Fitting a helical minibinder to a DUF2591 protein

The starting design is a 68-residue minibinder that lays its second helix across the strands and loops of a DUF2591 domain-containing protein from Gammaproteobacteria. Every structure and outcome here is computed, and none has been measured.

Target sequence: MSEFVEVKTADLVGKALDYATAKAAGIPMFEMGESWPGNAAVTEATKVNPAVICDLKRGLYLEASLRSVPWSPSTDWGQGGPLIEKHAVTLTPFAINFGGAPSYWLVQPWDQQGLAVDGPTALVAACRAIVASVLGETVSVPKELLS

Starting binder: NMIIELLKEAIENLEEAREILEEIKKKSGGEEKEGAKQLLRRVSANKLILKRMLEHAEEEEEERRRRQ

Co-folded model of the target and the binder:
């Protein structure tokens, strides 16, 4: 049984961010242990629609039609890009020093005028903005994903 | 450090502007409300950028003091 901790959405990175992104995207989620591959309930649930499997030992996976790939929208444009489009977020690079090259990304959801988040990459910032837009300024994530 | 103080002042002024725009949004409708919403987007974005710049400037100033 996984212990959940509250984390500031603006501080999410890595697996914790990817987990929260799936939750915000409304993708069904299963927390699984040793019996996940070949689990009949998961296989039936993912015949048509994908789900994210949170395997505490193996990490996060996107499961559909008996095919499993790592779930990492904060680093995989193929997974993050559709979310950016669906959630209508803006992507704006910016520099943190005068005269410097862009090193951060500002992201704002179209429908929340006071919400702005940033990140060191466009996908990290976009995922943070999507999570903030749907789940708010804090989110509960399994402790095992905070590493 | 004059740059750090100017950045702090700009952030404070943007927060005051944000509060005024929220009040306009709350008390208005139609075109005025939509205009306030768009300005809030810009104010929120600039405030975040300035906060990140301030953080960086403070880190650089601390580094300089250690090297003296």
């Amino acid at each position: 049984m996984s212990e959940f901790v509250e984390v500031k959405t603006a501080d999410l990175v890595g697996k914790a961010l990817d987990y929260a992104t799936a939750k915000a995207a409304g993708i069904p989620m299963f927390e699984m242990g040793e019996s996940w591959p070949g689990n009949a309930a998961v296989t039936e649930a993912t015949k048509v629609n994908p789900a994210v499997i949170c395997d505490l030992k193996r990490g996060l996976y996107l499961e559909a039609s008996l095919r499993s790939v790592p779930w990492s929208p904060s680093t995989d444009w193929g997974q993050g890009g559709p979310l950016i489009e669906k959630h209508a977020v803006t992507l704006t690079p910016f520099a943190i020093n005068f005269g410097g090259a862009p090193s951060y990304w500002l992201v704002q959801p179209w429908d929340q005028q006071g919400l702005a988040v940033d990140g060191p990459t466009a996908l990290v910032a976009a995922c943070r903005a999507i999570v903030a837009s749907v789940l708010g300024e804090t989110v509960s994530v399994p402790k095992e994903l905070l590493s | 450090n004059m740059i750090i103080e100017l950045l702090k002042e700009a952030i404070e002024n943007l927060e005051e502007a944000r509060e005024i725009l929220e009040e306009i949004k709350k008390k208005s409708g139609g075109e005025e409300k939509e205009g306030a919403k768009q300005l809030l987007r810009r104010v929120s974005a600039n405030k975040l950028i300035l906060k990140r710049m301030l953080e960086h400037a403070e880190e650089e100033e601390e580094e300089r003091r250690r090297r003296q």

At one end of the interface, binder Arg41 meets the target loop around Trp110. In the middle, binder Ala45 and Leu48 rest on target Leu106, and farther along, binder Arg52 pairs with target Asp118. Each round makes one or more swaps in the template, meaning the best binder so far.

Problem 1: Lys37 touches target Gln113, and Met53 rests on target Ile96 and Phe98. What do Lys37Arg and Met53Ile do together?

Solution: The pair underperforms in silico, so the template stays. Arg37 still touches Gln113, while Ile53 keeps Ile96 but loses Phe98. The shorter, branched isoleucine may fit less well, though neither swap is tested alone.

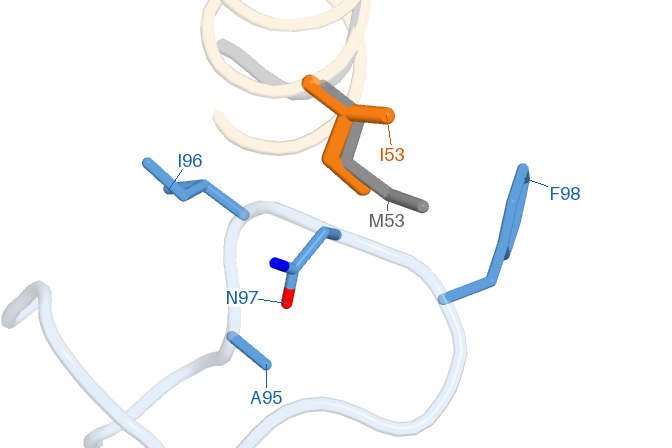
Met53Ile beside target Ala95, Ile96, Asn97 and Phe98, with the old side chain gray, the new one orange and target residues blue. These views use one predicted model apiece and draw its polar contacts as dashes; the text follows the consensus of the predictions, so the two can differ.

Problem 2: Lys25, on the first helix, grazes target Gln113, and Lys37 lies against it. How do Lys25Asp and Lys37Gln fare?

Solution: They are predicted to be harmless, but bring no gain and are not kept. Gln37 holds the contact and Asp25 makes no lasting one, suggesting that neither positive charge matters much here.

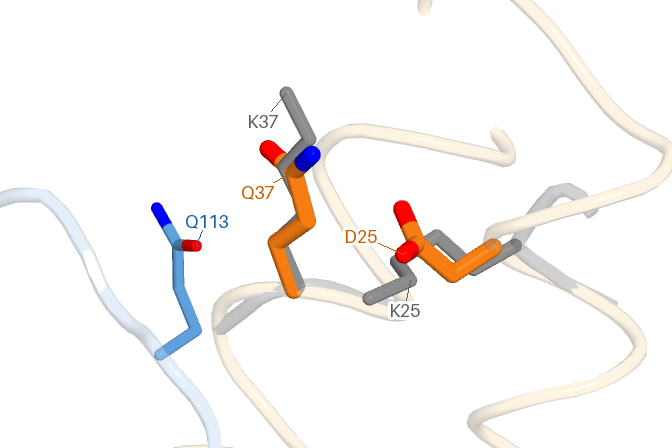
Lys37Gln and Lys25Asp with target Gln113.

Problem 3: Lys37 touches target Gln113, and Ser44 target Gly114. Arg52 lies against target Phe94, Ile96 and Tyr104 and forms a salt bridge with Asp118. What follows from Lys37Leu, Ser44Tyr and Arg52Val?

Solution: The variant comes out far behind in the prediction, with no reliable placement on the target. Valine cannot form the salt bridge and tyrosine may crowd the loop, but the causes cannot be separated.

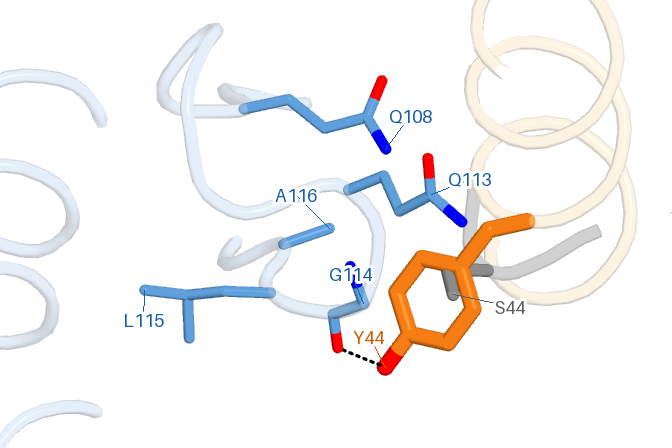
Ser44Tyr with target Gln108, Gln113, Gly114, Leu115 and Ala116.

Problem 4: Arg41 hydrogen-bonds to the backbone of target Pro109 and Trp110 and leans on Trp110 and Gln113, while its own backbone bonds to target Gln108. What about Arg41Ile?

Solution: It is predicted to impair binding and is dropped. The binder's position becomes uncertain, plausibly because an isoleucine side chain offers the loop no hydrogen bonds.

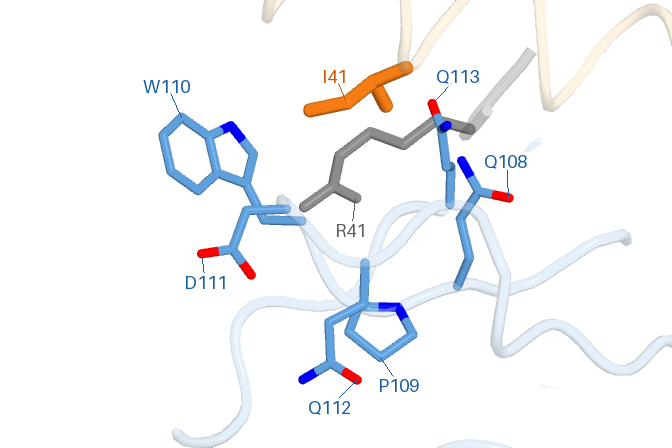
Arg41Ile with target residues Gln108 through Gln113.

Problem 5: How does Arg41Leu do against that same target loop?

Solution: Leucine is inferior by the score. It touches target Gln108, Trp110 and Gln113 without arginine's hydrogen bonds. Binder His56 gains a bond to target Asn97, but the middle of the helix loses contacts with target Gly114, Leu106 and Val117, hinting that arginine helps seat it.

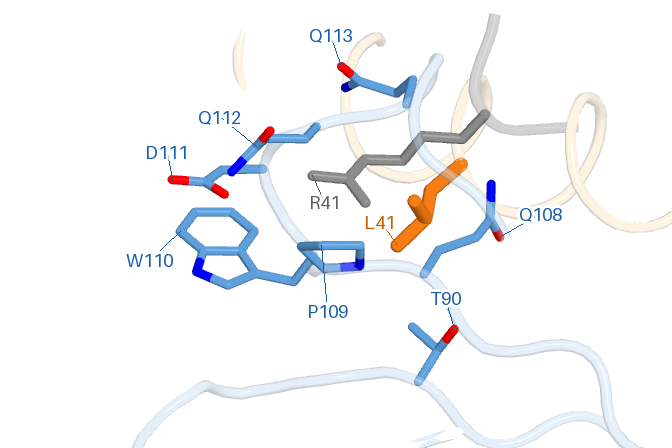
Arg41Leu with target Thr90 and Gln108 through Gln113.

Problem 6: Lys37 lies against target Gln113. What happens when Lys37Ala trims it to a methyl group?

Solution: The prediction is about level, and the template stays. Ala37 still touches Gln113, and binder Leu40 now meets target Gly114. The long lysine appears dispensable.

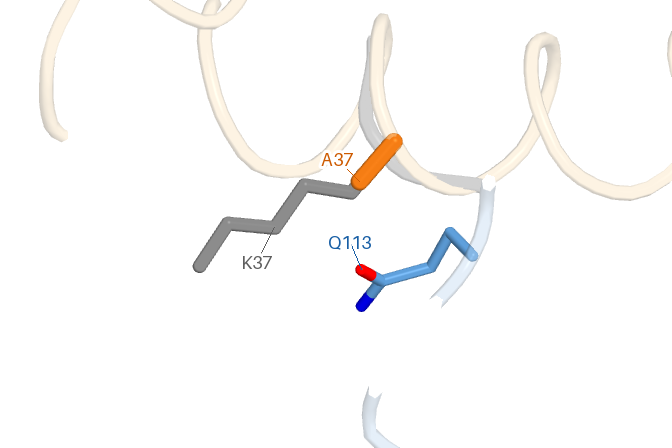
Lys37Ala with target Gln113.

Problem 7: Lys25 brushes target Gln113, and Ile49 sits on target Phe94. Where do Lys25Tyr and Ile49Val leave the design?

Solution: It is roughly tied by the score, and neither swap is adopted. Tyr25 only skims Gln113. Val49 keeps Phe94, which binder Leu48 now also touches, perhaps making up for the smaller side chain.

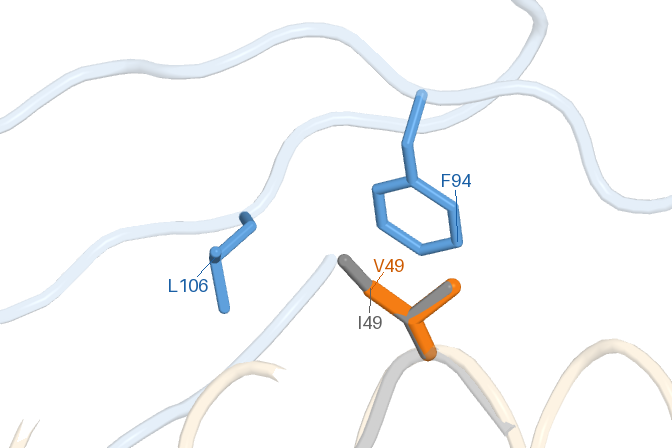
Ile49Val with target Phe94 and Leu106.

Problem 8: Lys37 meets target Gln113, Arg41 bonds to the target loop, and Ala45 rests on target Leu106. What comes of Lys37Glu, Arg41Lys and Ala45Phe?

Solution: Together they are predicted to be very harmful, and no dependable pose emerges. Lysine may replace arginine's bonds poorly, and phenylalanine may be too large for alanine's place, but neither is isolated.

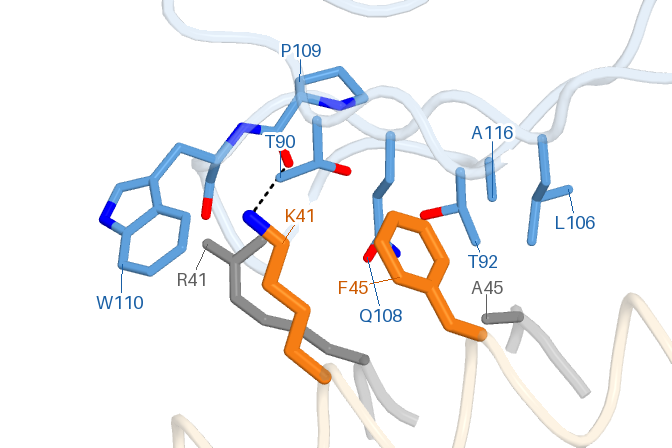
Arg41Lys and Ala45Phe with target Thr90, Thr92, Leu106, Gln108, Pro109, Trp110 and Ala116.

Problem 9: Leu48 covers target Leu106, Ala116, Val117 and Asp118. What does Leu48Val do?

Solution: Valine outperforms leucine in silico and enters the template. It keeps all but Val117, and binder Leu7 gains contact with target Phe98. A shorter hydrophobic side chain may let the helix settle more comfortably on the strands.

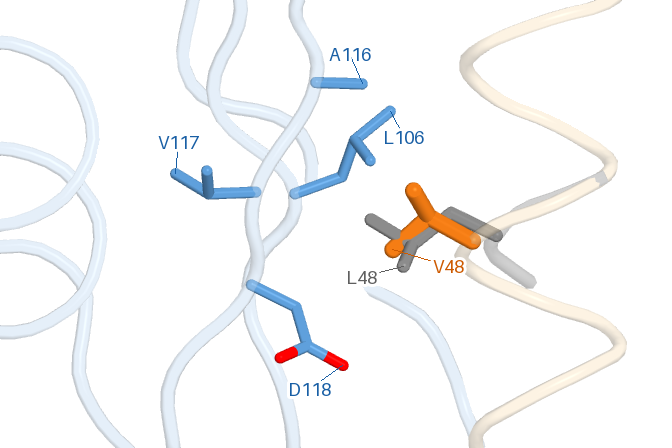
Leu48Val with target Leu106, Ala116, Val117 and Asp118.

Problem 10: Arg41 bonds to target Gln108, Pro109 and Trp110, while Val48 touches target Leu106, Ala116 and Asp118. How do Arg41Lys and Val48Ser fare?

Solution: The result is far inferior by the score and is discarded. Lys41 retains only Trp110 as a partner, and Ser48 only Leu106. Binder Ile49 and Arg52 pick up contacts, but Lys37 and Ser44 leave the target loop. Lost hydrogen bonds and thinner hydrophobic cover may both contribute.

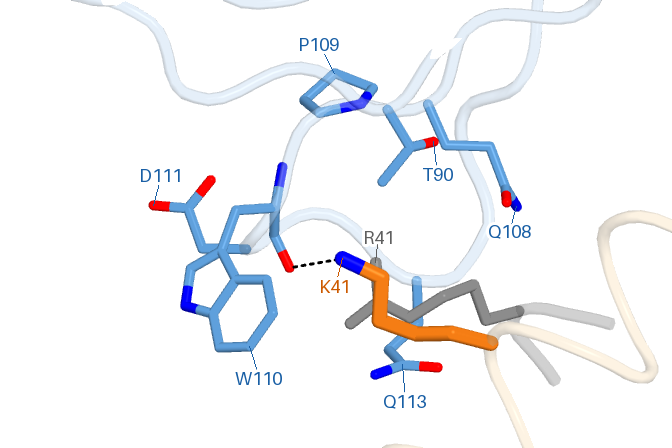
Arg41Lys with target Thr90, Gln108, Pro109, Trp110, Asp111 and Gln113.

Problem 11: Arg41 holds the target's Trp110 loop, and Arg52 pairs with target Asp118, though it also sits near the like charge of target Arg128. What about Arg41Ala with Arg52Trp?

Solution: Predicted binding is severely impaired, and the binder cannot be placed with confidence. The likely cause is losing polar anchors at both ends at once.

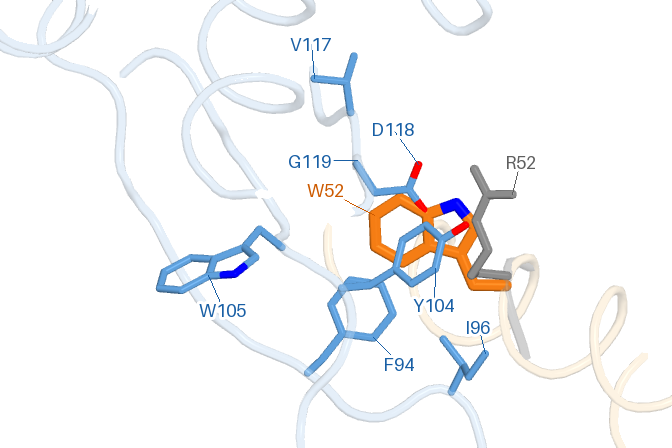
Arg52Trp, laid onto the earlier design's pose, with target Phe94, Ile96, Tyr104, Trp105, Val117, Asp118 and Gly119.

Problem 12: Met2 has no stable target contact. Ser44 touches target Gly114 and, in this template, bonds to the backbone of target Gln113. What do Met2Glu and Ser44Ala bring?

Solution: They come out ahead in the prediction, and both join the template. Ala44 keeps Gly114 without the hydrogen bond, Glu2 makes no lasting contact, and binder Leu7 and Met53 lose target Phe98 and Asn97, respectively. The contacts do not explain the gain, although alanine's preference for helices could contribute.

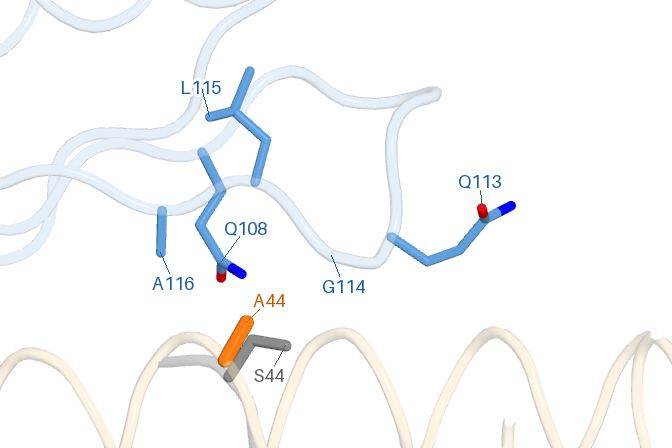
Ser44Ala with target Gln108, Gln113, Gly114, Leu115 and Ala116.

Problem 13: Arg18, Arg42 and Glu55 make no consistent contact with the target. What is the effect of Arg18Gln, Arg42Ser and Glu55Ser?

Solution: The trio is predicted to be helpful and is carried forward. Gln18 hydrogen-bonds to the backbone of target Gly114, binder Lys25 bonds to target Gln113, and Val48 reaches target Val117. Neither serine engages the target, while binder Arg41 loses its bond to target Pro109 and Met53 leaves target Phe98. Recruiting the first helix may be the benefit, but no single swap can be credited.

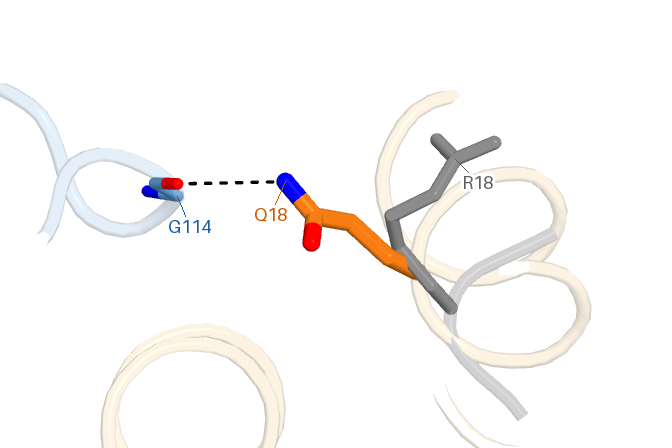
Arg18Gln with target Gly114.

Problem 14: Arg41 now bonds to target Gln108, Trp110 and Gln113, and Ala45 sits on target Leu106. How do Arg41Leu and Ala45Gln compare?

Solution: They underperform the template in silico. Gln45 keeps Leu106 and adds a hydrogen bond to Gln108, but Leu41 loses Trp110 and the backbone bond with Gln113. The new bond apparently cannot repay those losses.

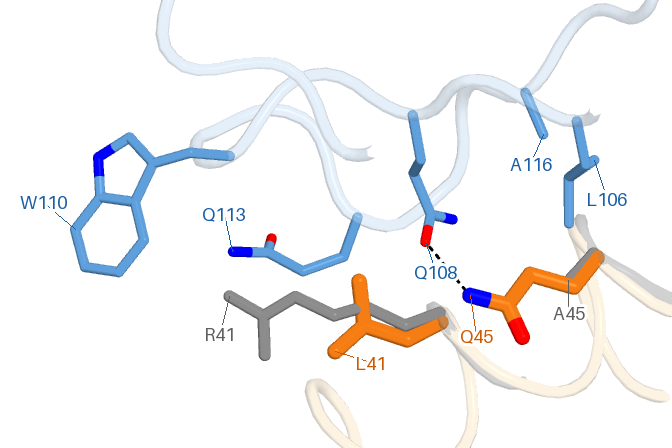
Arg41Leu and Ala45Gln with target Leu106, Gln108, Trp110, Gln113 and Ala116.

Problem 15: Gln18 and Lys25 bond to target Gly114 and Gln113, respectively, and Arg52 bridges to target Asp118. What happens with Gln18Glu, Lys25Glu and Arg52Ile?

Solution: This variant falls far behind in the prediction and has no trustworthy pose. Glutamate cannot donate hydrogen bonds as the old side chains can, and isoleucine cannot form a salt bridge. Either loss may matter.

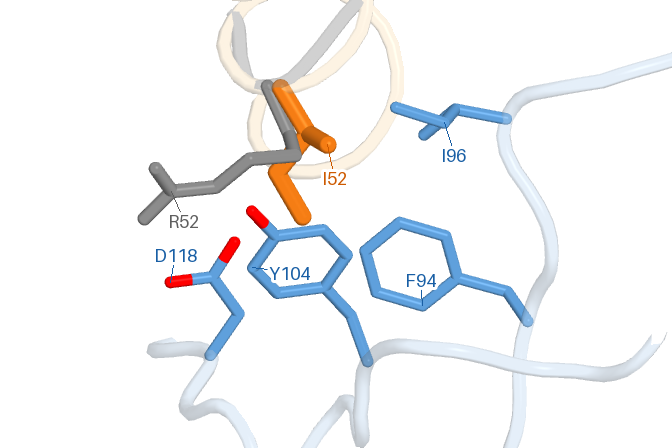
Arg52Ile, laid onto the earlier design's pose, with target Phe94, Ile96, Tyr104 and Asp118.

Problem 16: Ala45 and Val48 share target Leu106, and His56 touches target Ile96. What do Ala45Gln, Val48Leu and His56Gln do?

Solution: By the score, the combination is far inferior. Yet Gln45 adds a bond to target Gln108, Leu48 adds target Phe94, and Gln56 keeps Ile96, so the contacts do not account for it. Extra bulk at the center might seat the helix less well, in keeping with round 9.

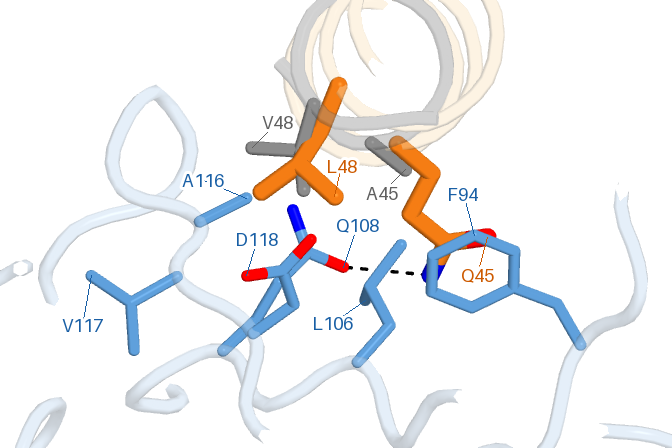
Val48Leu and Ala45Gln with target Phe94, Leu106, Gln108, Ala116, Val117 and Asp118.

Problem 17: Arg41 holds target Trp110 and Gln113, on a loop that the first helix now also engages. How does Arg41Leu alone fare in this template?

Solution: It is predicted to be harmful and is not kept. Leu41 retains the backbone bond to target Gln108 and rests on Gln113, but gives up Trp110 and the Gln113 bond. As in round 5, hydrophobic contact seems a poor substitute for arginine's hydrogen bonding.

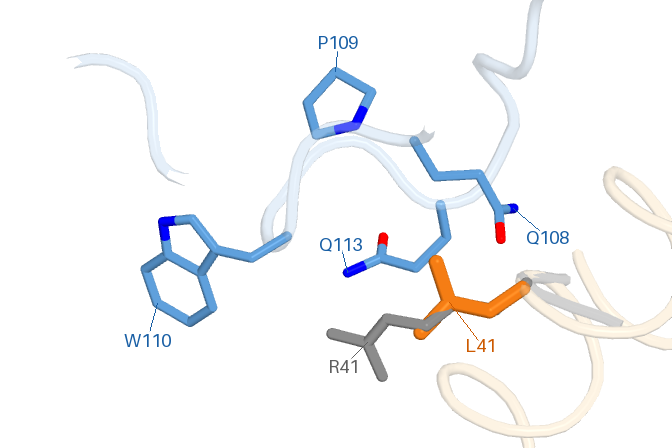
Arg41Leu with target Gln108, Pro109, Trp110 and Gln113.

Problem 18: Arg41 bonds to the target loop, and Arg52 spans target Phe94, Ile96, Tyr104 and Asp118. What results from Arg41Leu with Arg52Lys?

Solution: The pair underperforms badly in silico, leaving the template unchanged. Leu41 again loses Trp110, and binder Val48 loses target Val117, although Lys52 preserves the packing and salt bridge. The drop exceeds that of Arg41Leu alone, so arginine's flat, broad head may suit this partly aromatic patch better than lysine's amine.

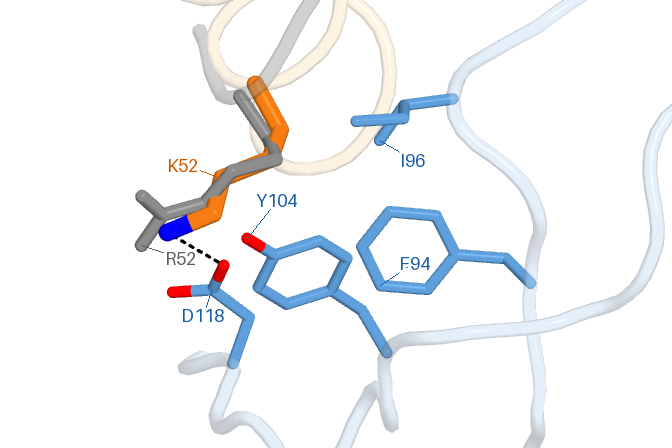
Arg52Lys with target Phe94, Ile96, Tyr104 and Asp118.

The best design overall is the template from round 13, carrying Met2Glu, Arg18Gln, Arg42Ser, Ser44Ala, Leu48Val and Glu55Ser. It comes out far ahead of the start in the prediction, with a confidently modelled interface.

Final binder: NEIIELLKEAIENLEEAQEILEEIKKKSGGEEKEGAKQLLRSVAANKVILKRMLSHAEEEEEERRRRQ

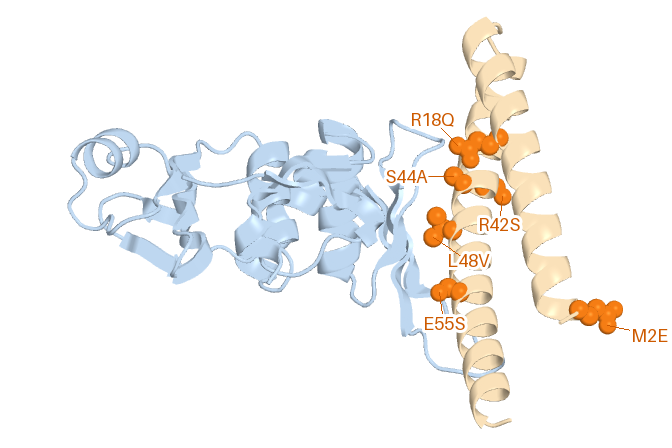
The whole final complex, with the target pale blue, the binder pale orange and side chains that differ from the start as orange spheres.

Against this target, the predictions favor a helix with an arginine toward each end of its contact face. Binder Arg41 bonds to the target backbone at Trp110, while binder Arg52 lies over target Phe94, Ile96 and Tyr104 and pairs with Asp118. Between them, the favored side chains are small and nonpolar: valine at 48, which has support from a single swap, and alanine at 44 and 45, where the evidence comes from combinations.

Around that center, binder Ile49 covers target Phe94, and binder Met53 and His56 cover target Ile96. The favored design also has hydrogen-bond donors at binder positions 18 and 25, facing target Gly114 and Gln113, while position 37 appears tolerant. The predictions argue against hydrophobic replacements for Arg41 and, less directly, against lysine there, replacing Arg52, adding bulk at 44 or 45, or putting serine at 48.